The target was an RNase H type-1 domain-containing protein, and its partner was a 69-residue minibinder.

Target sequence: MRPDEFLRALTQLPPPLHDRVLILRPYTRTTGCDACRSIGDAVHLALTAAHYDELASAGKLLDTAERRAAEHTEHAPRRPEQQRGRDRVLRWAQASGPLVAATDASWKGRAGGIGYVVSDGHYGLLGRGTGRLDPTGRSRVLVDELRAVDYLLTAFDEVPAGLTVLLDSLTAVRYLHRWQAGEADAMPAGYSLRQRRWSDKPTLIRLAEQVAHCPDLTFEHVKGHSGHALNEAADGLSHMARRRREESFDLRPRAHALVDAFLRDWHTNVTL

Starting binder: MFRVIPLPGGLILRLAYPPSASRSRPAEASIALEDPDGDMTIFRGLVRQDDDAWIIEDRDGRRRRYPIA

This is the structural model for those sequences.
Amino acid sequence: MRPDEFLRALTQLPPPLHDRVLILRPYTRTTGCDACRSIGDAVHLALTAAHYDELASAGKLLDTAERRAAEHTEHAPRRPEQQRGRDRVLRWAQASGPLVAATDASWKGRAGGIGYVVSDGHYGLLGRGTGRLDPTGRSRVLVDELRAVDYLLTAFDEVPAGLTVLLDSLTAVRYLHRWQAGEADAMPAGYSLRQRRWSDKPTLIRLAEQVAHCPDLTFEHVKGHSGHALNEAADGLSHMARRRREESFDLRPRAHALVDAFLRDWHTNVTL
Amino acid sequence: MFRVIPLPGGLILRLAYPPSASRSRPAEASIALEDPDGDMTIFRGLVRQDDDAWIIEDRDGRRRRYPIA
């Protein structure tokens, strides 16, 4: 649902439902987590019910959404920027077997972008400007490569068993392997360990801790720009995000089409 | 459009769909299926209406037929 459609629907609600919907609104903007999406879908369905004067249904749907939000505390409403840019190409939701994902980052001047794709149609893209605590030089790109992995992994309630994550950065893969081996305090040169304004921990500290507890998680290097469908999709998403620092509705159809095309290529080449 | 459809066995089906859903043109819909205990299954799927039933296809391609009361 577009932001203007949501606001219009909100103004049509009876006042007793306004705060309930506003508290749950973050779930309507998330697609990378099935539980979060289910809560958001309940909110959208409640808004539709209220529009058609089905207030009893709207109330029951919000009751369900509130119960599930209370049970789903690990992904309680995050800061809006952490929820941005995630979606799913639904036609690939039937993928069976272990999932394969790819991540990538792109950086030019003061603008950066990260992206990921999963073989089951999940994807994300997020633009990022230069922050005060960002390292300079070679470590800047490396940190963004690792931030793309964090962006992917936070899309799941639980990391899927046997997930393979493909990266085109050998140095990033080496850090991820070191963290799995128990060297969770190893950080890229110049990465600040100072507390972030809106987060309890620096992103790479959190990622290292998570990766250390995921023995089934596989990180593999792929050669960049070599025609690998998932790597090409993640690369395209990262460039799209870099060129546009703010996500817009125009980017969503283009990102969706790009992911769908590359996943078609991926699944065609896998099904022999 | 929004419909509340009581079903056999104490189930309640709630559908939100565009008015253009028809026999020949399935439409994407939001669905809530409530069981007798009040627990809901909420999902998205394709919906169309025949003369005597709602036809719902879930993400797995499974089709379910719900008679029009």

The site was a largely helical stretch of the target, where L45, A49, Y52 and L61 lay among charged residues such as D41, K60 and R68. The binder met it with side chains from four strands. All structures and binding effects here were predicted, not measured, and may be mistaken.

## Mutant 1: R44A

Binder R44, on the fourth strand, rested against target D41. Its swap to alanine left the design level with the start in silico and was not kept. A44 made no lasting contact, suggesting that the arginine contributed little at this stage.

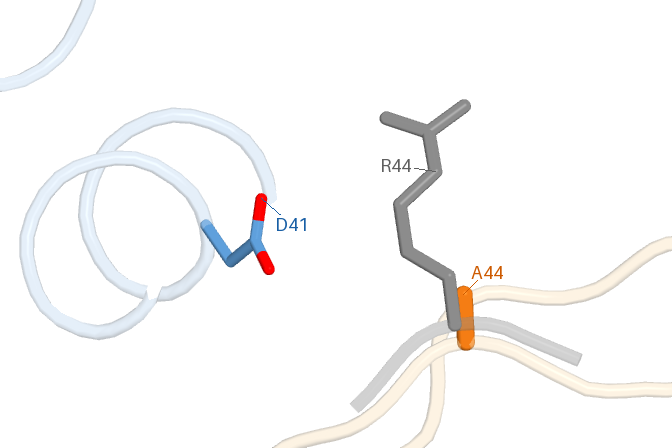
Binder R44A beside target D41, with the old side chain gray, the new one orange and target residues blue. These views use one predicted model apiece and draw its polar contacts as dashes; the text counts only contacts that most of the models share.

## Mutant 2: M1K, F2L, R44E

Binder M1 made a backbone hydrogen bond to target Y52, F2 lay against target L45, T48, A49, Y52, E54 and S57, and R44 touched target D41. The mutant underperformed the start by a wide margin in silico, with no reliable binding geometry. Losing the ring and placing an acid near D41 were both plausible causes.

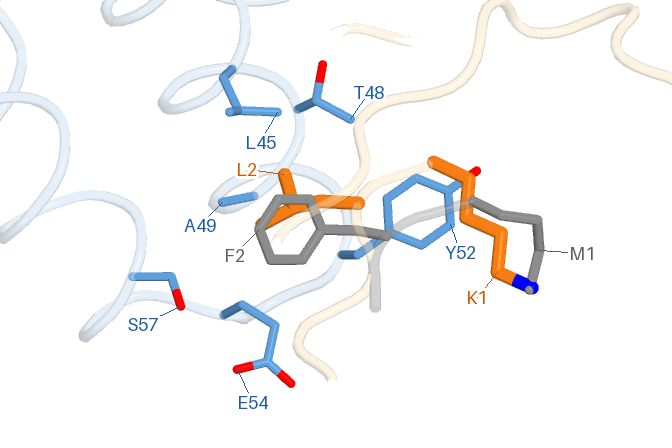
Binder F2L and M1K, laid onto the earlier pose, with target L45, T48, A49, Y52, E54 and S57.

## Mutant 3: S30V, D39E

Binder S30, on the third strand, only grazed target L45, and D39 had no regular partner. The pair outperformed the start in silico and gave a new running best. V30 nestled against target D41, H44 and L45, while the longer E39 formed a salt bridge with target R68. Binder R44 gained a salt bridge to D41 and a hydrogen bond to H44, though F2 lost L45. Better nonpolar packing and charge pairing could each have helped.

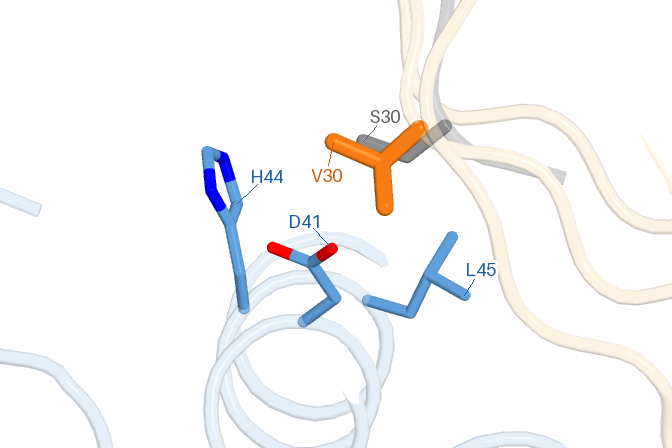
Binder S30V with target D41, H44 and L45.

## Mutant 4: P8E, R14Y, R48Q

Binder R14, on the second strand, hydrogen-bonded to target S57 but sat near the similarly charged target K60. Binder P8 and R48 had no stable contacts. This mutant outperformed the running best in silico, and all three swaps were carried forward. Y14 lay against S57, binder F2 gained target L61, and E8 and Q48 stayed clear of the target. Relief of repulsion from K60 was a reasonable explanation, although R14Y was never tested alone.

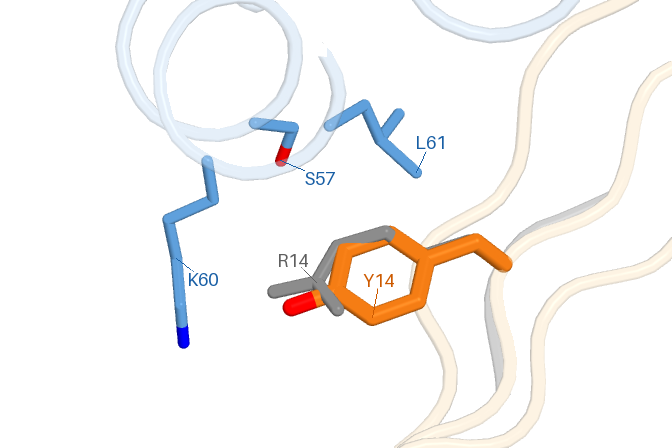
Binder R14Y with target S57, K60 and L61.

## Mutant 5: A16F, A32W, I42Y

Binder A16 sat against target T48, A32 brushed target L45 and L61, and I42 covered target D41 and A42. With all three made aromatic, the design underperformed heavily in silico and was discarded. No dependable pose emerged, perhaps because the rings crowded surfaces that had fitted smaller side chains.

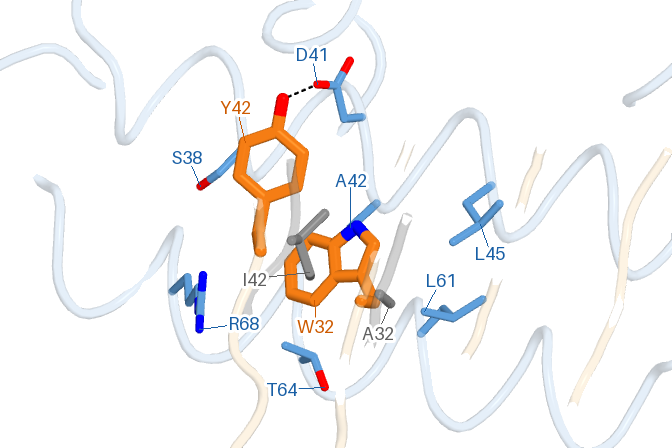
Binder A32W and I42Y with target S38, D41, A42, L45, L61, T64 and R68.

## Mutant 6: A16F

Here only binder A16, the contact for target T48, was enlarged. The mutant underperformed the running best in silico, less severely than the triple swap. F16 reached target H44 as well as T48, and binder I42 gained a backbone hydrogen bond to target S38. However, binder F2 lost target L61 and V30 lost H44, so the ring seemed to gain contact at its neighbours' expense.

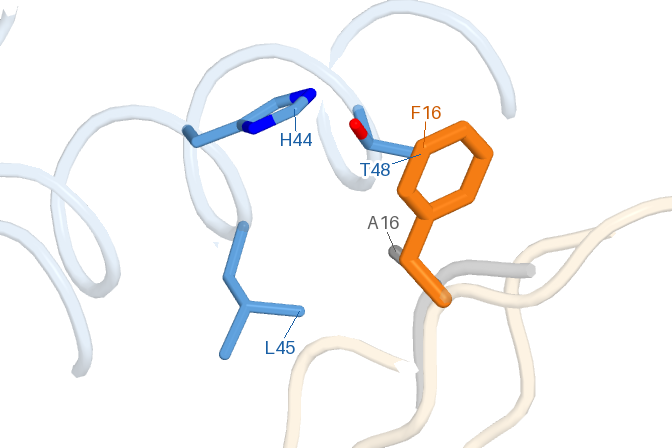
Binder A16F with target H44, L45 and T48.

## Mutant 7: E39R

Binder E39, paired in the running best with target R67, had its charge reversed. In silico the two designs were about even, and E39 stayed. R39 found no consistent partner, implying that the salt bridge was dispensable.

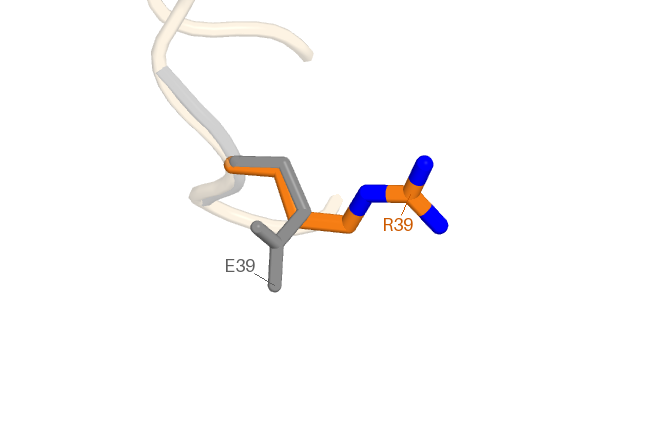
Binder E39R, with the old binder laid onto the new pose and no target residue near enough to draw.

## Mutant 8: F2L, I42A

Binder F2 touched target T48, A49, Y52, E54, S57 and L61, while I42 touched target D41 and A42. Shrinking both produced a mutant that greatly underperformed in silico. It could not be placed on the target with confidence, probably because nonpolar packing was weakened in two parts of the site at once.

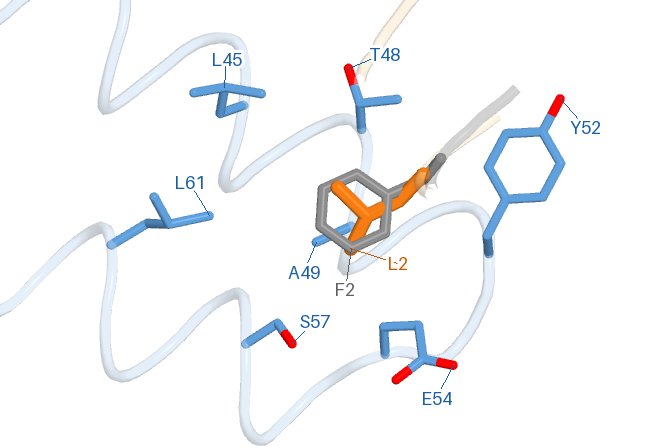
Binder F2L, laid onto the earlier pose, with target L45, T48, A49, Y52, E54, S57 and L61.

## Mutant 9: F2L, V4A, V30I

Binder F2 occupied the patch around target Y52, V4 skimmed target S57, and V30 met target D41, H44 and L45. This combination underperformed badly in silico. The binder shifted, L2 only grazed target T48, Y52 and E54, and binder M1 lost its hydrogen bond to Y52. Since A4 and I30 kept their predecessors' contacts, suspicion fell mainly on the missing ring.

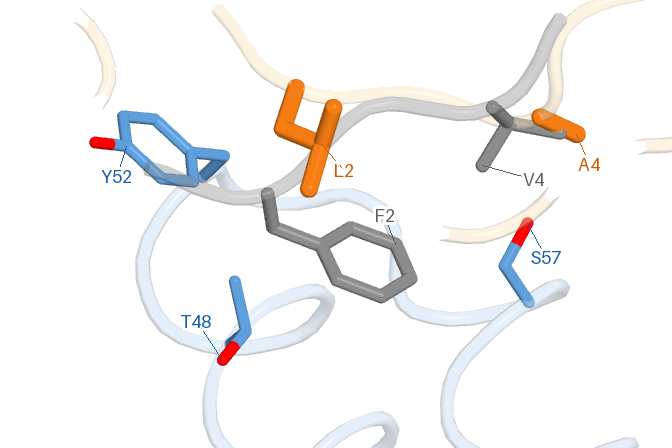
Binder F2L and V4A with target T48, Y52 and S57, the old binder laid onto the new pose.

## Mutant 10: M1F, F2L

Binder M1 both lay against and hydrogen-bonded to target Y52, next to the broad contact made by F2. Moving the phenylalanine to the first position gave a design that underperformed steeply in silico. F1 made only glancing contact with target T48 and Y52, without the hydrogen bond. L2 held target T48, A49, Y52 and E54 but missed S57 and L61. A neighbouring ring apparently could not stand in for F2.

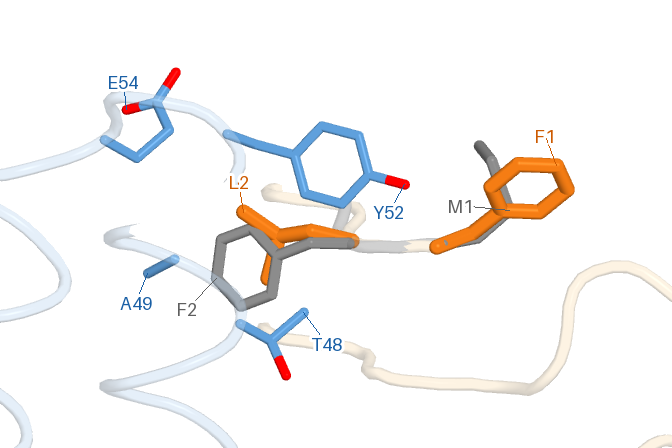
Binder F2L and M1F with target T48, A49, Y52 and E54, the old binder laid onto the new pose.

## Mutant 11: E28R, D51G

Neither binder E28, on the third strand, nor D51, in a loop, engaged the target steadily. The mutant roughly matched the running best in silico and was not adopted. R28 and G51 were equally unengaged, consistent with the lack of change.

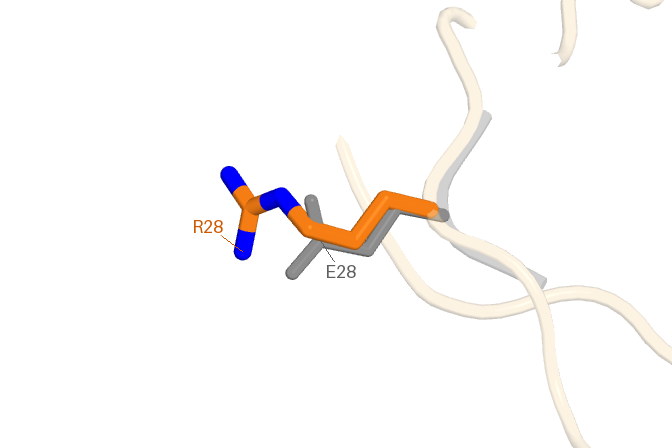
Binder E28R, with no target residue close enough to draw.

## Mutant 12: V4T, A16P, R59A

Binder V4 lightly touched target S57, A16 met target T48, and the loop residue R59 lay near another positive charge, target R37. In silico, this mutant underperformed the running best. In a shifted pose, T4 hydrogen-bonded to S57, P16 met target L45, and A59 brushed target L90 and A93. Binder F2, V30 and R44 lost their packing against target L61, H44 and D41, respectively. Proline, lacking a backbone NH, may have distorted the strand, but its effect was not isolated.

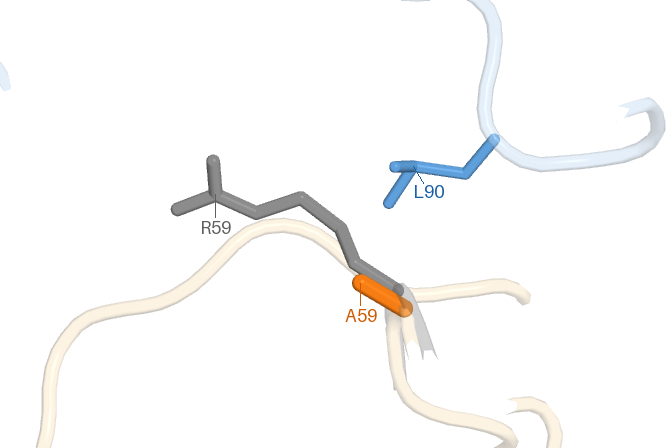
Binder R59A with target L90, the old binder laid onto the new pose.

## Mutant 13: E39H

Binder E39, the salt-bridge partner of target R67, became histidine. The result was effectively a tie in silico, so the running best stood. H39 held no lasting contact. As with arginine, the bridge seemed to cost little to lose, which pointed toward S30V as the more useful swap in mutant 3.

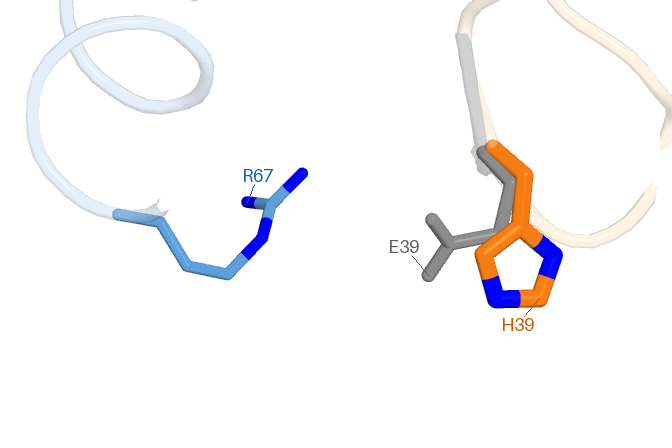
Binder E39H with target R67.

## Mutant 14: L15F

Binder L15, on the second strand, made marginal contact with target L45. Phenylalanine here underperformed leucine in silico. F15 still only skimmed L45, and the binder moved: its F2 regained L45, but V30 and R44 both lost target H44. The added bulk probably disturbed the fit indirectly.

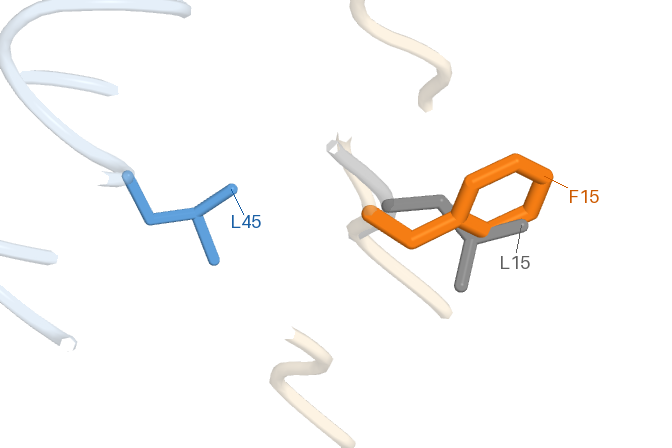
Binder L15F with target L45, the old binder laid onto the new pose.

## Mutant 15: E28R

Binder E28, which had no steady target partner, was now swapped alone. This mutant outperformed the running best in silico and replaced it. R28 made no steady contact either, so the contacts did not explain the gain. The same swap had brought no benefit alongside D51G, which left its mechanism all the more uncertain.

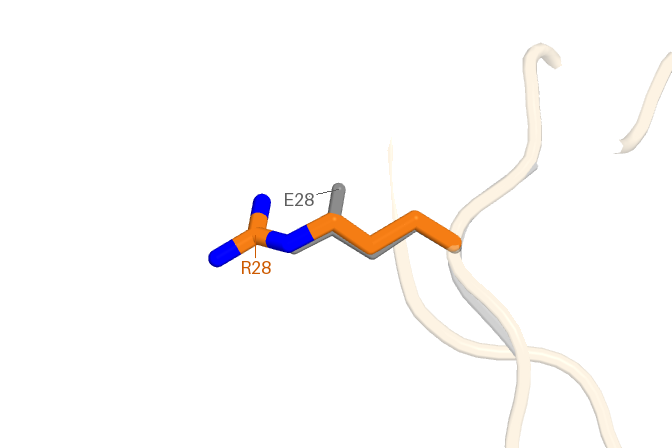
Binder E28R, with no target residue within drawing range.

## Mutant 16: M40Y

Binder M40, on the fourth strand, stretched across target K60, L61 and T64 and made a backbone hydrogen bond to target R68. The tyrosine mutant underperformed in silico and was dropped. Y40 retained L61, T64 and the hydrogen bond but lost K60. A rigid ring presumably followed this surface less well than flexible methionine.

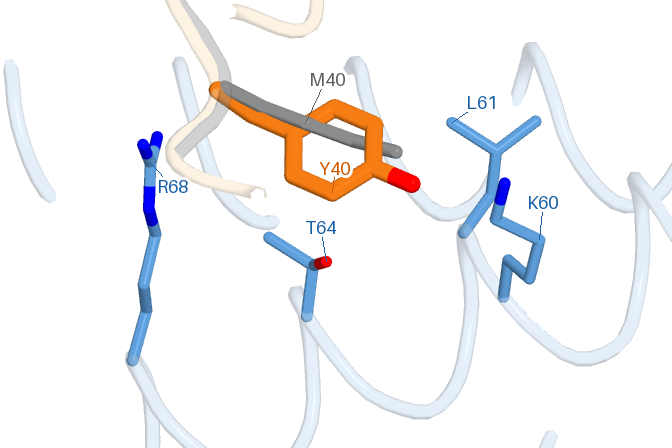
Binder M40Y with target K60, L61, T64 and R68.

## Mutant 17: M40I, R44A

Binder M40 spanned target K60, L61 and T64, while R44 packed and paired with target D41 and hydrogen-bonded to target H44. The double swap underperformed the running best by far in silico. I40 kept K60 and the backbone bond to target R68 but lost L61 and T64, and A44 scarcely reached D41. Either swap could have been responsible, since R44 had acquired polar contacts after its harmless removal in mutant 1.

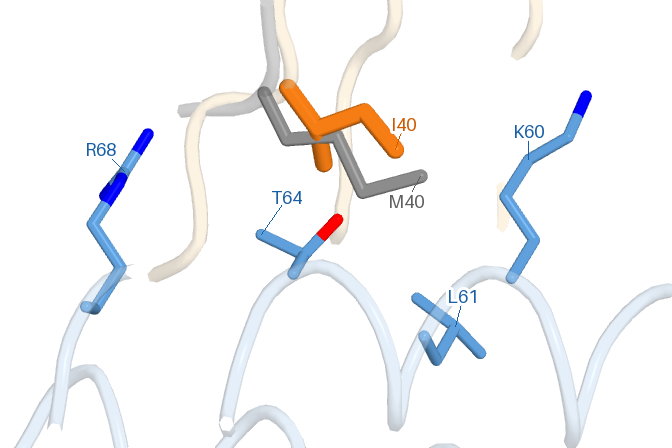
Binder M40I with target K60, L61, T64 and R68.

## The final design

The best design overall was mutant 15, which carried P8E, R14Y, E28R, S30V, D39E and R48Q and far outperformed the start in silico. Its interface was predicted with confidence and included a hydrogen bond from binder Y14 to target K60.

Final binder: MFRVIPLEGGLILYLAYPPSASRSRPARAVIALEDPDGEMTIFRGLVQQDDDAWIIEDRDGRRRRYPIA

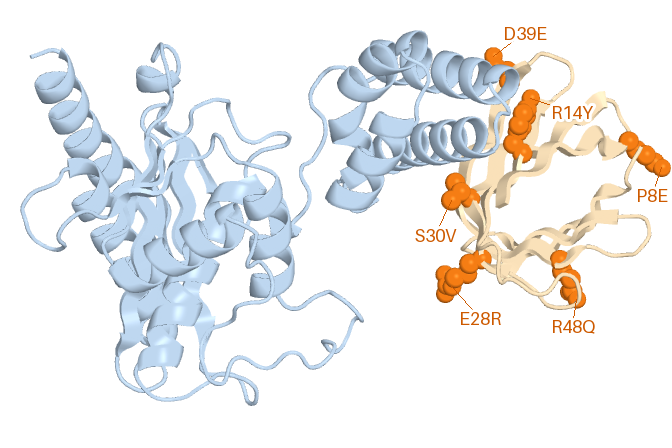
The final complex, with the target pale blue, the binder pale orange and side chains differing from the start as orange spheres.

## What the target wanted

The predictions favored an aromatic ring at binder position 2, spanning target T48 to L61, with M1 beside it on target Y52. Every mutant containing F2L fell far behind, though each carried other swaps too. They also favored flexible methionine at binder 40 across target K60, L61 and T64, compact nonpolar residues at binder 30 and 42 near target D41, and a small alanine at binder 16 against target T48.

Among polar contacts, the best model placed binder R44 at target D41 and H44, and set binder E34 and an uncharged Y14 at target K60. Binder position 39 was tolerant, while R28 was favored for reasons unknown. The swaps to avoid, on these predictions, were rings at binder 15, 16 or 40 and combinations that shortened the main packing residues.